# A helical minibinder against a phage head-tail adapter protein

The starting design was an 84-residue minibinder that sat with its second and fourth helices against a patch of helix and loop on a phage head-tail adapter protein.

Target sequence: MIQDFFCNTIKLLKREELVSYQDGIPKKTYKETTKEVPCRVGKLNLKDFKDLQFLSKIADVDILTRKLFTSAECPLEVKDQLIWEGKTYKVIYVYEAQAKAGVHHKRSFIQLVE

Starting design: SELDEVKRRIDESTSPDEVLDLLGELVALLIHALKKGTLKRDELIEIARFGVRKYESVSSDEEAVREVRNFFPPHLVNIWAQFQ

Co-folded model of the target and the binder:
């Protein structure tokens, strides 16, 4: 199963919108939460560089850019931040794909944030 | 330099899978050098040809070799052009 390949864990940072009323006027506030997500983090191979060039993302690539595999149900989105090995990364691309066994998953590219 | 170290590791390897992984690391370092403007077109081509020749020497998978040839140098030259 695809989850047998998820040998890593990330902390996905999500902002949740909270709406309350103050004097009858809706007020939006935000709550930041962290979700621990099983995943696989890998270095880029040649196919990944071709994909990033095709997506016009090649200028964002550096030696710390990684690919990230998660389940399809993971609420990972472009511009989300996550923590892996104590470092903060930003999601620059998310693609939903089928593995060889037909297992639906997400393949993402992540970039180190300073 | 990190580039010289990756080139050395490529040269020392006899594993097709290991060389492919190192070629990925090589590409990341080449892109970094392109961003800094420290890599000339001829240097990129020379390094790309080194990578292809090494992979050809350790791999018997004709399809995989063709894919590496198509990436090095053609795709790398296209990437280089985007930074000019």
């Amino acid at each position: 199963m695809i989850q047998d390949f998820f040998c890593n864990t990330i902390k996905l940072l999500k902002r949740e919108e909270l709406v309350s009323y103050q004097d009858g006027i809706p007020k939006k506030t935000y709550k930041e939460t962290t979700k621990e997500v099983p995943c696989r983090v890998g270095k880029l191979n040649l196919k990944d560089f071709k994909d990033l060039q095709f997506l016009s993302k090649i200028a964002d690539v550096d030696i710390l850019t990684r690919k990230l595999f998660t389940s399809a149900e993971c609420p990972l989105e472009v511009k989300d931040q996550l923590i892996w090995e104590g470092k903060t990364y930003k999601v620059i691309y998310v693609y939903e794909a089928q593995a060889k066994a037909g297992v639906h998953h997400k393949r993402s590219f992540i970039q180190l944030v300073e | 330099s990190e580039l010289d170290e990756v080139k050395r590791r490529i040269d020392e390897s006899t594993s097709p899978d290991e060389v492919l992984d190192l070629l990925g690391e090589l590409v990341a370092l080449l892109i970094h050098a392109l961003k800094k403007g420290t890599l000339k077109r001829d240097e990129l081509i020379e390094i790309a040809r080194f990578g292809v020749r090494k992979y050809e020497s350790v791999s018997s998978d004709e399809e995989a070799v063709r894919e590496v040839r198509n990436f090095f140098p053609p795709h790398l030259v296209n990437i280089w052009a985007q930074f000019q």

On binder helix 2, Val27 and Ile31 met target Phe49, Ile31 also reached target Ile58, and Ala28 and Leu29 lay against target Ile63. Polar contacts flanked this hydrophobic middle: Glu25 formed a salt bridge with target Lys43, and Lys35 hydrogen-bonded to the target backbone at Ala59 and Val61. From helix 4, Phe71, Phe72, His75, Ile79 and Phe83 covered a strip running from target Leu46 to Ala59.

All structures and binding effects described here were predicted by computation, not measured. Each trial was made on the parent, meaning the best design up to that point. Residues belong to the binder unless marked as the target's.

## The hydrophobic faces of helices 2 and 4

In trial 1, the model suggested that Gly24Leu/Leu29Ile/Ile79Ser left affinity far lower than before. The variant had no reliable placement, so only the parent's contacts offered clues. Gly24 had been close to target Leu44, Leu46 and Phe49, where leucine may not have fitted, and serine would poorly replace Ile79 against target Gln53 and Ile58.

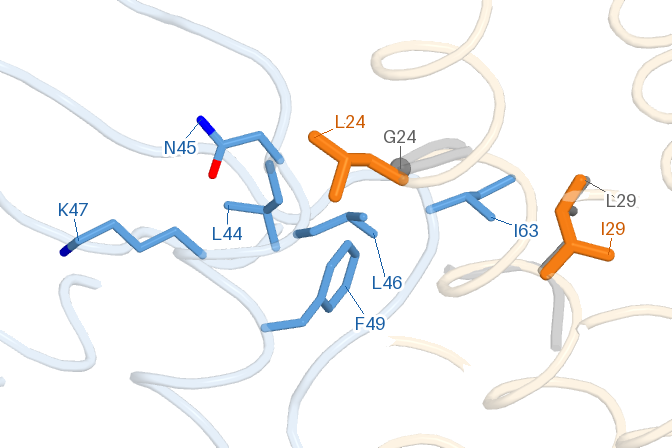
Gly24Leu and Leu29Ile laid onto the parent's pose, with old side chains gray, new ones orange, and target residues including Leu46, Phe49 and Ile63 blue. Only one of the repeated predictions is pictured each time, with dashes for its possible hydrogen bonds; the description keeps to bonds found in a majority of the models.

In trial 2, Val27Leu/Phe72His/Phe83Glu sharply lowered predicted binding. The original residues had rested on target Phe49, Leu46 and Ala59, respectively. No convincing complex emerged, plausibly because nonpolar contacts were handed to polar or charged groups, which are costly to take out of water.

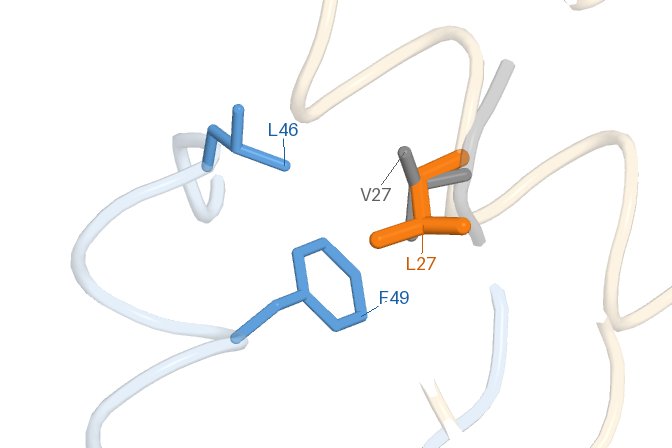
Val27Leu beside target Leu46 and Phe49.

With Val27Phe/Phe83Ile applied in trial 3, binding was expected to go down. The binder's position became uncertain. A ring at 27 may have crowded target Phe49, which valine already reached, while isoleucine at 83 may have fallen short of target Ala59.

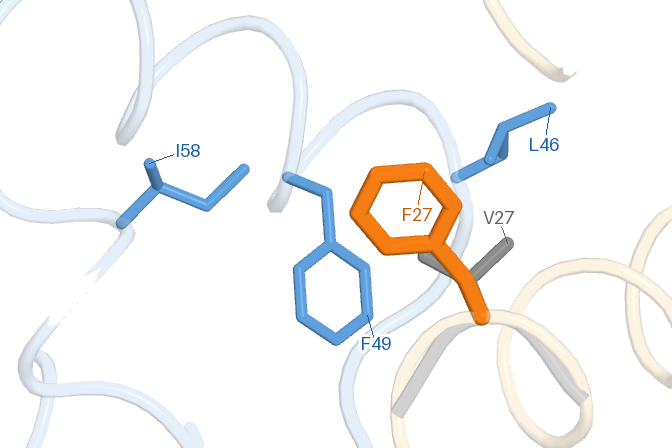
Val27Phe with target Leu46, Phe49 and Ile58.

For trial 4, the model put the affinity of Leu20Phe/Phe72Leu/Phe83Tyr below the parent's. Leu20 had grazed target Leu46 and Phe72 had pressed against it, so the substitutions redistributed bulk around that leucine while adding a hydroxyl near target Ala59. Without a dependable structure, the cause stayed unresolved.

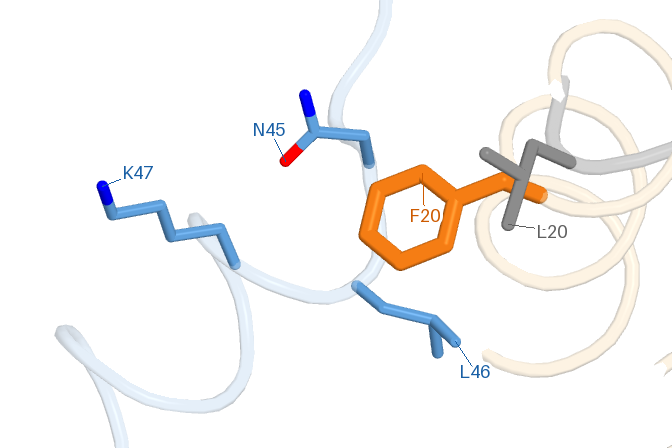
Leu20Phe near target Asn45, Leu46 and Lys47.

## Helix 2 along the target's loops

Glu25Pro/Ala28Ser, in trial 5, lowered computed binding. Proline removed the carboxylate that had paired with target Lys43 and may have distorted the helix, while serine brought a hydroxyl to the nonpolar side chain of target Ile63. The variant could not be placed with confidence.

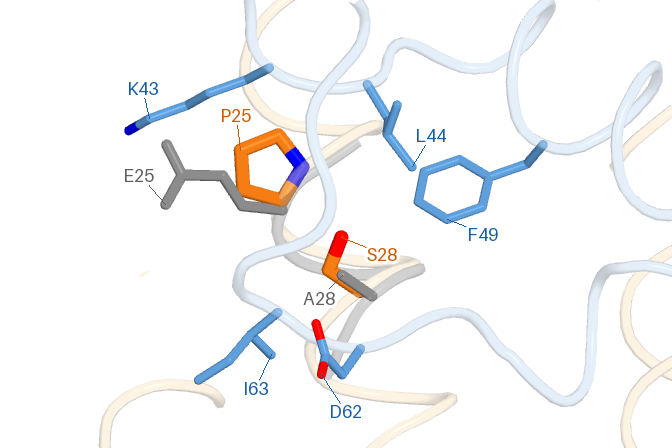
Glu25Pro and Ala28Ser with target Lys43, Phe49 and Ile63.

Once Ala28Leu/Phe71Met/Phe83Ala was introduced in trial 6, binding was predicted to fall steeply. No clear binding mode remained. The Phe71 ring had spanned target Leu46, Phe49 and Lys50, and Phe83 had covered target Ala59. Losing those rings probably cost packing, and leucine may have been too large beside target Ile63.

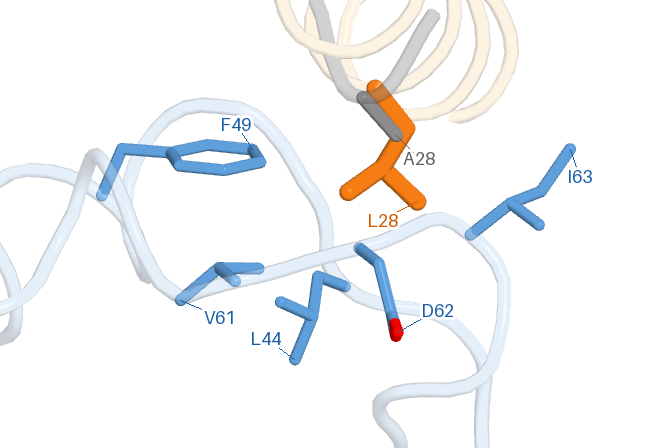
Ala28Leu among target Leu44, Phe49 and Ile63.

The model indicated in trial 7 that Glu2Trp/Ala28Leu/Lys35Glu left affinity much weaker. Again the arrangement was uncertain. Glu2 had only brushed target Ile63, so the likelier causes were bulk at 28 and the glutamate at 35, which could not donate hydrogen bonds to the target backbone as lysine had.

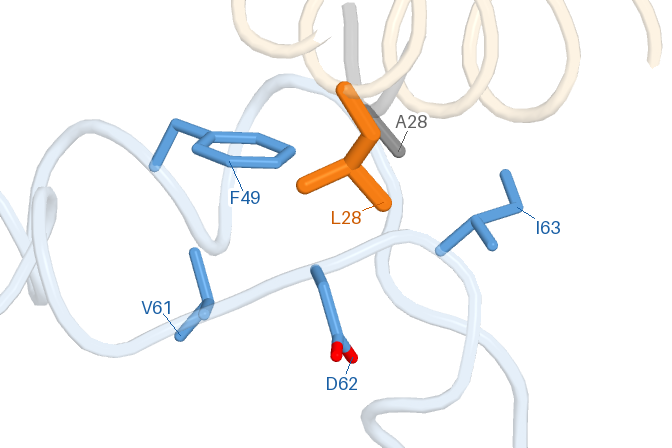
Ala28Leu facing target Phe49, Val61, Asp62 and Ile63.

In trial 8, Ala28Ser/Lys35Leu greatly reduced predicted binding. Leucine kept a hydrocarbon chain near target Ala59 but lacked the amino group that had bonded to the backbone there. That loss, the hydroxyl beside target Ile63, or both could explain why no trustworthy complex appeared.

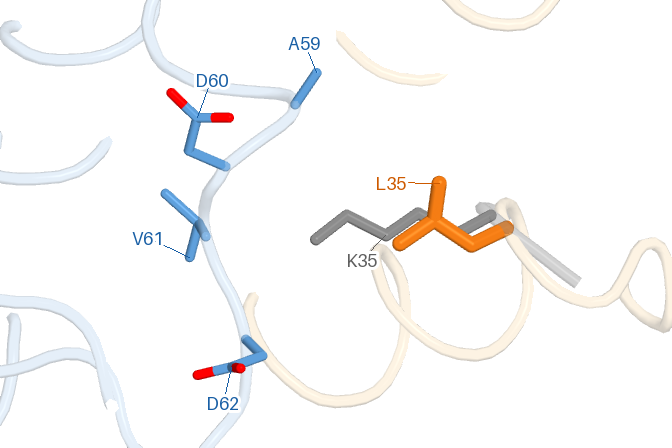
Lys35Leu laid onto the parent's pose beside target Ala59, Asp60, Val61 and Asp62.

With Gly24Ala/Glu25Asp applied in trial 9, binding was expected to go up. Ala24, like the glycine, only skimmed the target around Leu46 and Phe49. The shorter Asp25 kept the salt bridge to target Lys43 and also leaned on target Ile63, while Asp21 gained its own bridge to that lysine. Better charge pairing and alanine's preference for helices may both have helped. This variant became the parent.

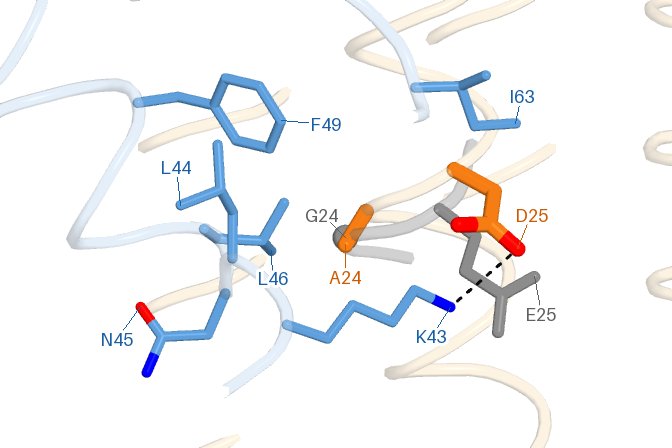
Gly24Ala and Glu25Asp with target Lys43, Leu46, Phe49 and Ile63.

## Around target Leu46, Gln53 and Ile63

In trial 10, the model suggested that Leu20Pro/Ala28Gly/His75Phe left affinity about where it was. Pro20 stayed at the fringe of target Leu46, and Gly28 only grazed target Phe49 and Ile63, where alanine had been snug. Phe75 lay against target Phe49 and Gln53 but lost histidine's hydrogen bond to the latter. Leu23 and Ala24 settled onto target Leu46, while the Asp21 bridge and some packing by Asp25 and Phe71 disappeared. Gains and losses apparently cancelled, and the parent was kept.

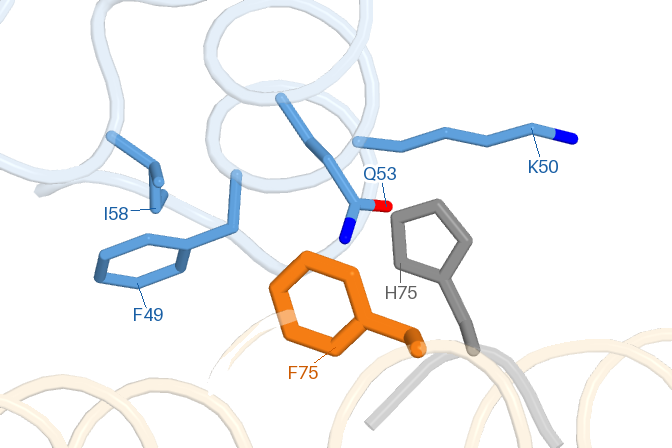
His75Phe among target Phe49, Lys50, Gln53 and Ile58.

Leu23Ser/Phe71Asn/Gln82Arg, in trial 11, cut computed binding severely. In the parent, Leu23 had been near target Leu46, Phe71 had covered target Leu46, Phe49 and Lys50, and Gln82 had hydrogen-bonded to target Gln53. Trading the ring for a small amide was a plausible cause, though the variant gave no reliable geometry to check.

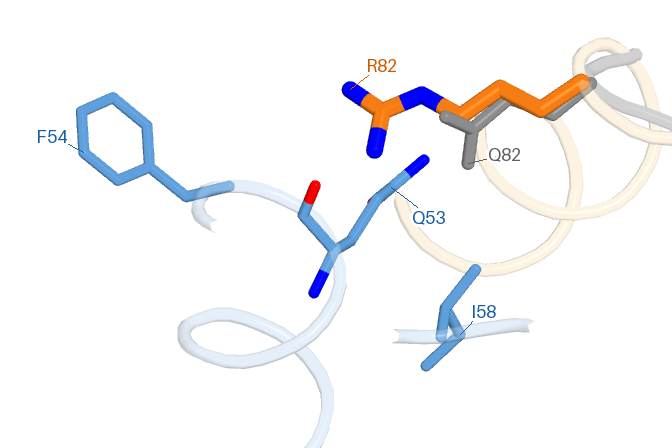
Gln82Arg laid onto the parent's pose near target Gln53, Phe54 and Ile58.

When Leu20Pro/Ala28Gly was applied in trial 12, predicted binding rose markedly. Pro20 still made little contact, but Gly28 replaced alanine's side-chain packing with a backbone-to-backbone hydrogen bond to target Ile63. Leu23 and Ala24 closed onto target Leu46, and Ala24 onto target Phe49, as though removing the methyl had let the helix approach. The Asp21 bridge, the Lys35 bond to target Ala59 and the Phe71 contact with target Leu46 were lost.

This variant became the parent. It differed from trial 10 only in keeping His75, so phenylalanine there had erased the predicted gain, perhaps by giving up a polar contact or altering how the binder sat.

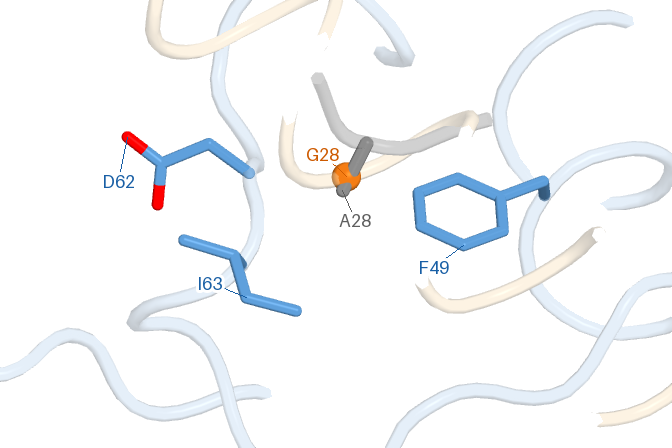
Ala28Gly beside target Phe49, Asp62 and Ile63.

## The target's Asp62 to Leu64 loop

For trial 13, the model suggested that His32Tyr/Leu44Ile/Ala81Val left affinity higher than before. Tyr32 gave up histidine's hydrogen bond to target Asp62 but still lay across target Asp62, Ile63 and Leu64, and Lys35 regained its bond to target Ala59. The larger ring may have covered the loop better. Binder positions 44 and 81 had no persistent target contact before or after, though they could have acted through the fold. All three substitutions were carried forward.

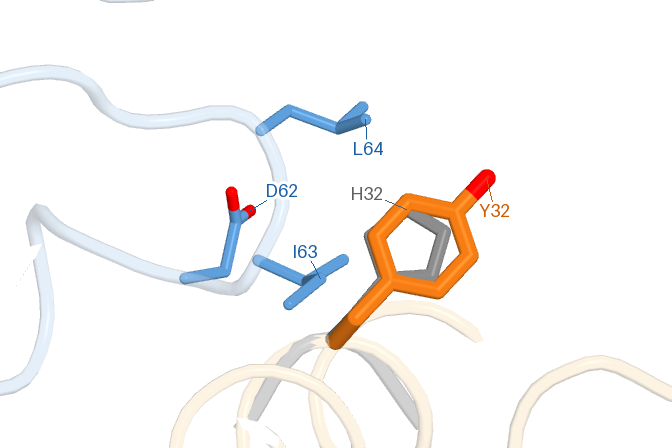
His32Tyr against target Asp62, Ile63 and Leu64.

In trial 14, Pro20Gly/Tyr32Val/Phe72Arg strongly lowered modelled binding. No well-defined complex was found. Valine probably could not span the loop as tyrosine had, glycine may have loosened helix 2, and arginine put a charge where Phe72 had lightly touched target Leu46.

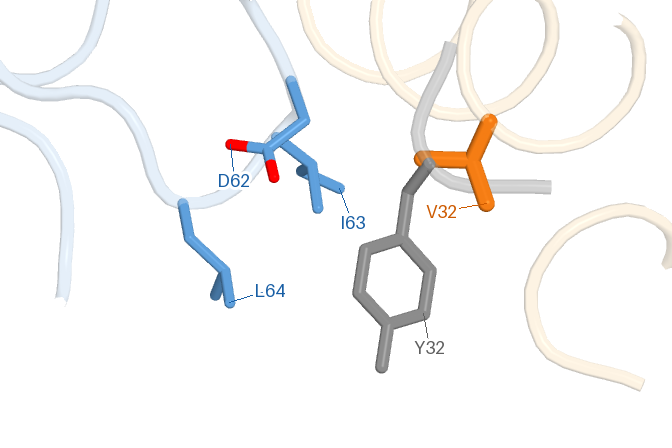
Tyr32Val beside target Asp62, Ile63 and Leu64.

## The centre of the interface, around target Phe49

With Gly28Leu/His75Phe/Phe83Asn in place for trial 15, binding was expected to drop a long way. Leu28 reached target Phe49 and Ile63, and Phe75 added contact with target Phe49. However, the backbone bond at 28 vanished, Ile31 came away from target Phe49 and Ile58, and Asn83 no longer held target Ala59. Leucine seemed to act as a wedge, making its own contacts at its neighbours' expense, though its effect was not isolated.

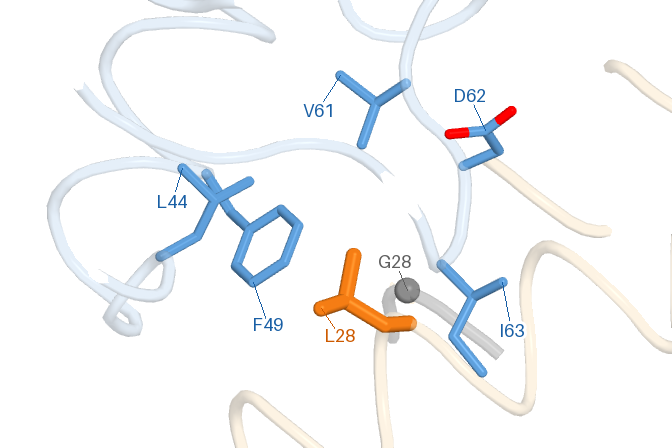
Gly28Leu among target Leu44, Phe49, Asp62 and Ile63.

The model placed the affinity of Leu23Gln/Ile31Val/His75Tyr, in trial 16, far below the parent's. Val31 kept target Asp62 but no longer reached target Phe49 or Ile58. Gln23 still met target Leu46, now with a polar side chain, and Tyr75 added target Phe49 to histidine's contacts. A gap left by the shorter valine was one likely contributor.

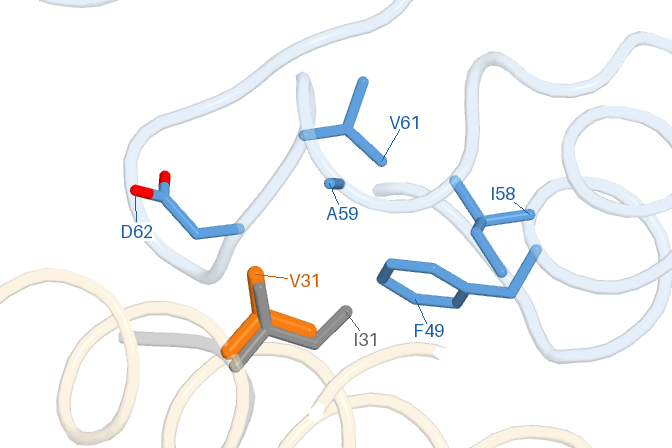
Ile31Val with target Phe49, Ile58 and Asp62.

In trial 17, Leu29Ala/Ile31Val weakened predicted binding by a wide margin. Ala29 scarcely reached target Ile63, which leucine had covered, and Val31 again lost target Phe49 and Ile58. Lys35 also lost its bond to target Ala59, and Phe71 left target Phe49 and Gln53, suggesting that trimming helix 2 unsettled helix 4 as well.

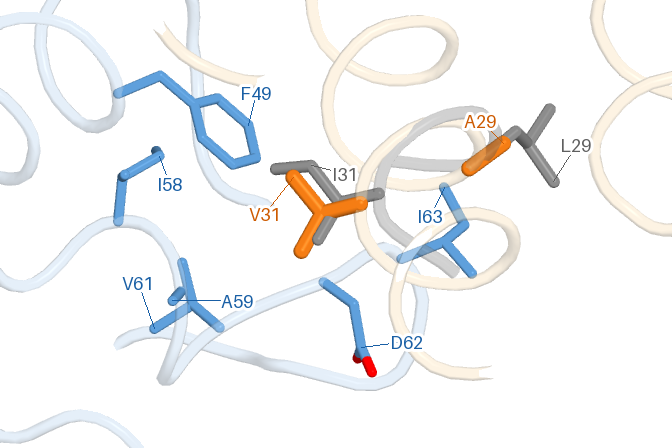
Leu29Ala and Ile31Val facing target Phe49, Ile58 and Ile63.

Once Ala24Gly/Gly28Ala was applied in trial 18, binding was predicted to fall sharply. Restoring these starting residues left the binder without a credible placement. It removed the methyl that had rested on target Asn45 and Leu46, and added one where it may have obstructed the backbone bond to target Ile63.

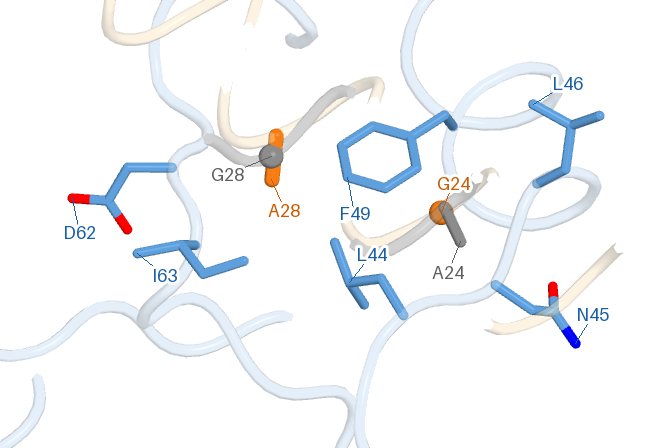
Ala24Gly and Gly28Ala with target Asn45, Leu46, Phe49 and Ile63.

In trial 19, the model suggested that Tyr32Thr/Phe71Tyr left affinity far lower than before. Thr32 only skimmed the loop that tyrosine had covered. Tyr71 gained hydrogen bonds to the target backbone at Leu46 and Lys50 but lost phenylalanine's packing against target Phe49 and Gln53. The parent's salt bridges from Lys35 to target Asp62 and from Glu67 to target Lys50 also broke. The new bonds, and some gains elsewhere, apparently did not repay these losses.

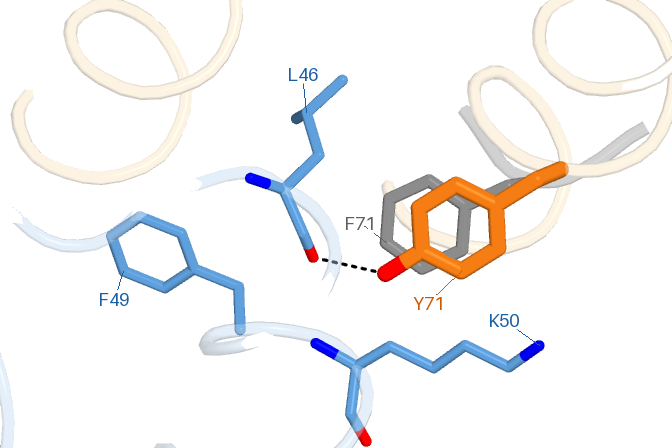
Phe71Tyr near target Leu46, Phe49 and Lys50, with the parent laid onto the variant's pose.

## The whole interface

The best design came from trial 13 and was predicted to bind far better than the start, with a confidently modelled interface. It carried Leu20Pro/Gly24Ala/Glu25Asp/Ala28Gly/His32Tyr/Leu44Ile/Ala81Val.

Final design: SELDEVKRRIDESTSPDEVPDLLADLVGLLIYALKKGTLKRDEIIEIARFGVRKYESVSSDEEAVREVRNFFPPHLVNIWVQFQ

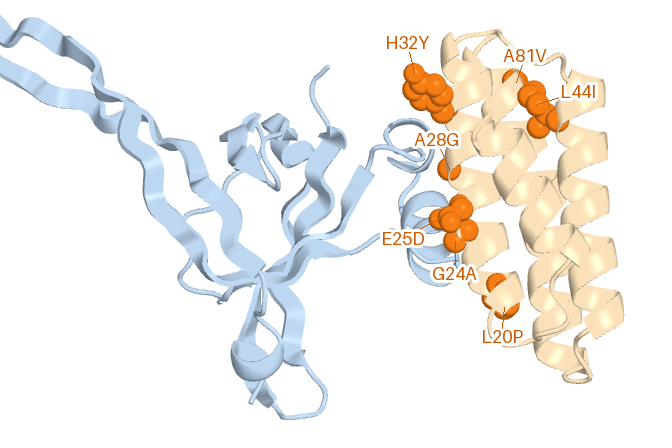
The final complex, with the target pale blue, the binder pale orange and side chains that differ from the start shown as orange spheres.

The predictions favored a helix 2 that lay close to the target, with alanine at 24 against target Asn45 and Leu46, and glycine at 28 bonded to the backbone of target Ile63. Around these small residues they favored nonpolar side chains of the right reach: Leu23 on target Leu46, Val27 on target Phe49, Leu29 on target Ile63, and Ile31 on target Phe49 and Ile58, with the Tyr32 ring across the loop. Helix 4 completed the cover through Phe71, His75, Ile79 and Phe83. Charges belonged at the rim, where Asp25, Lys35 and Glu67 paired with target Lys43, Asp62 and Lys50, respectively.

The predictions disfavored phenylalanine at 75, along with variants that added bulk at 28, shortened 29, 31 or 32, removed Lys35, or put polar groups in place of the hydrophobic residues of helix 4. Apart from the comparison at 75, these preferences were inferred from substitutions made in groups. Across them, an added contact was no sure sign of better predicted binding when it came at the expense of the close fit over target Phe49, Ile58 and Ile63.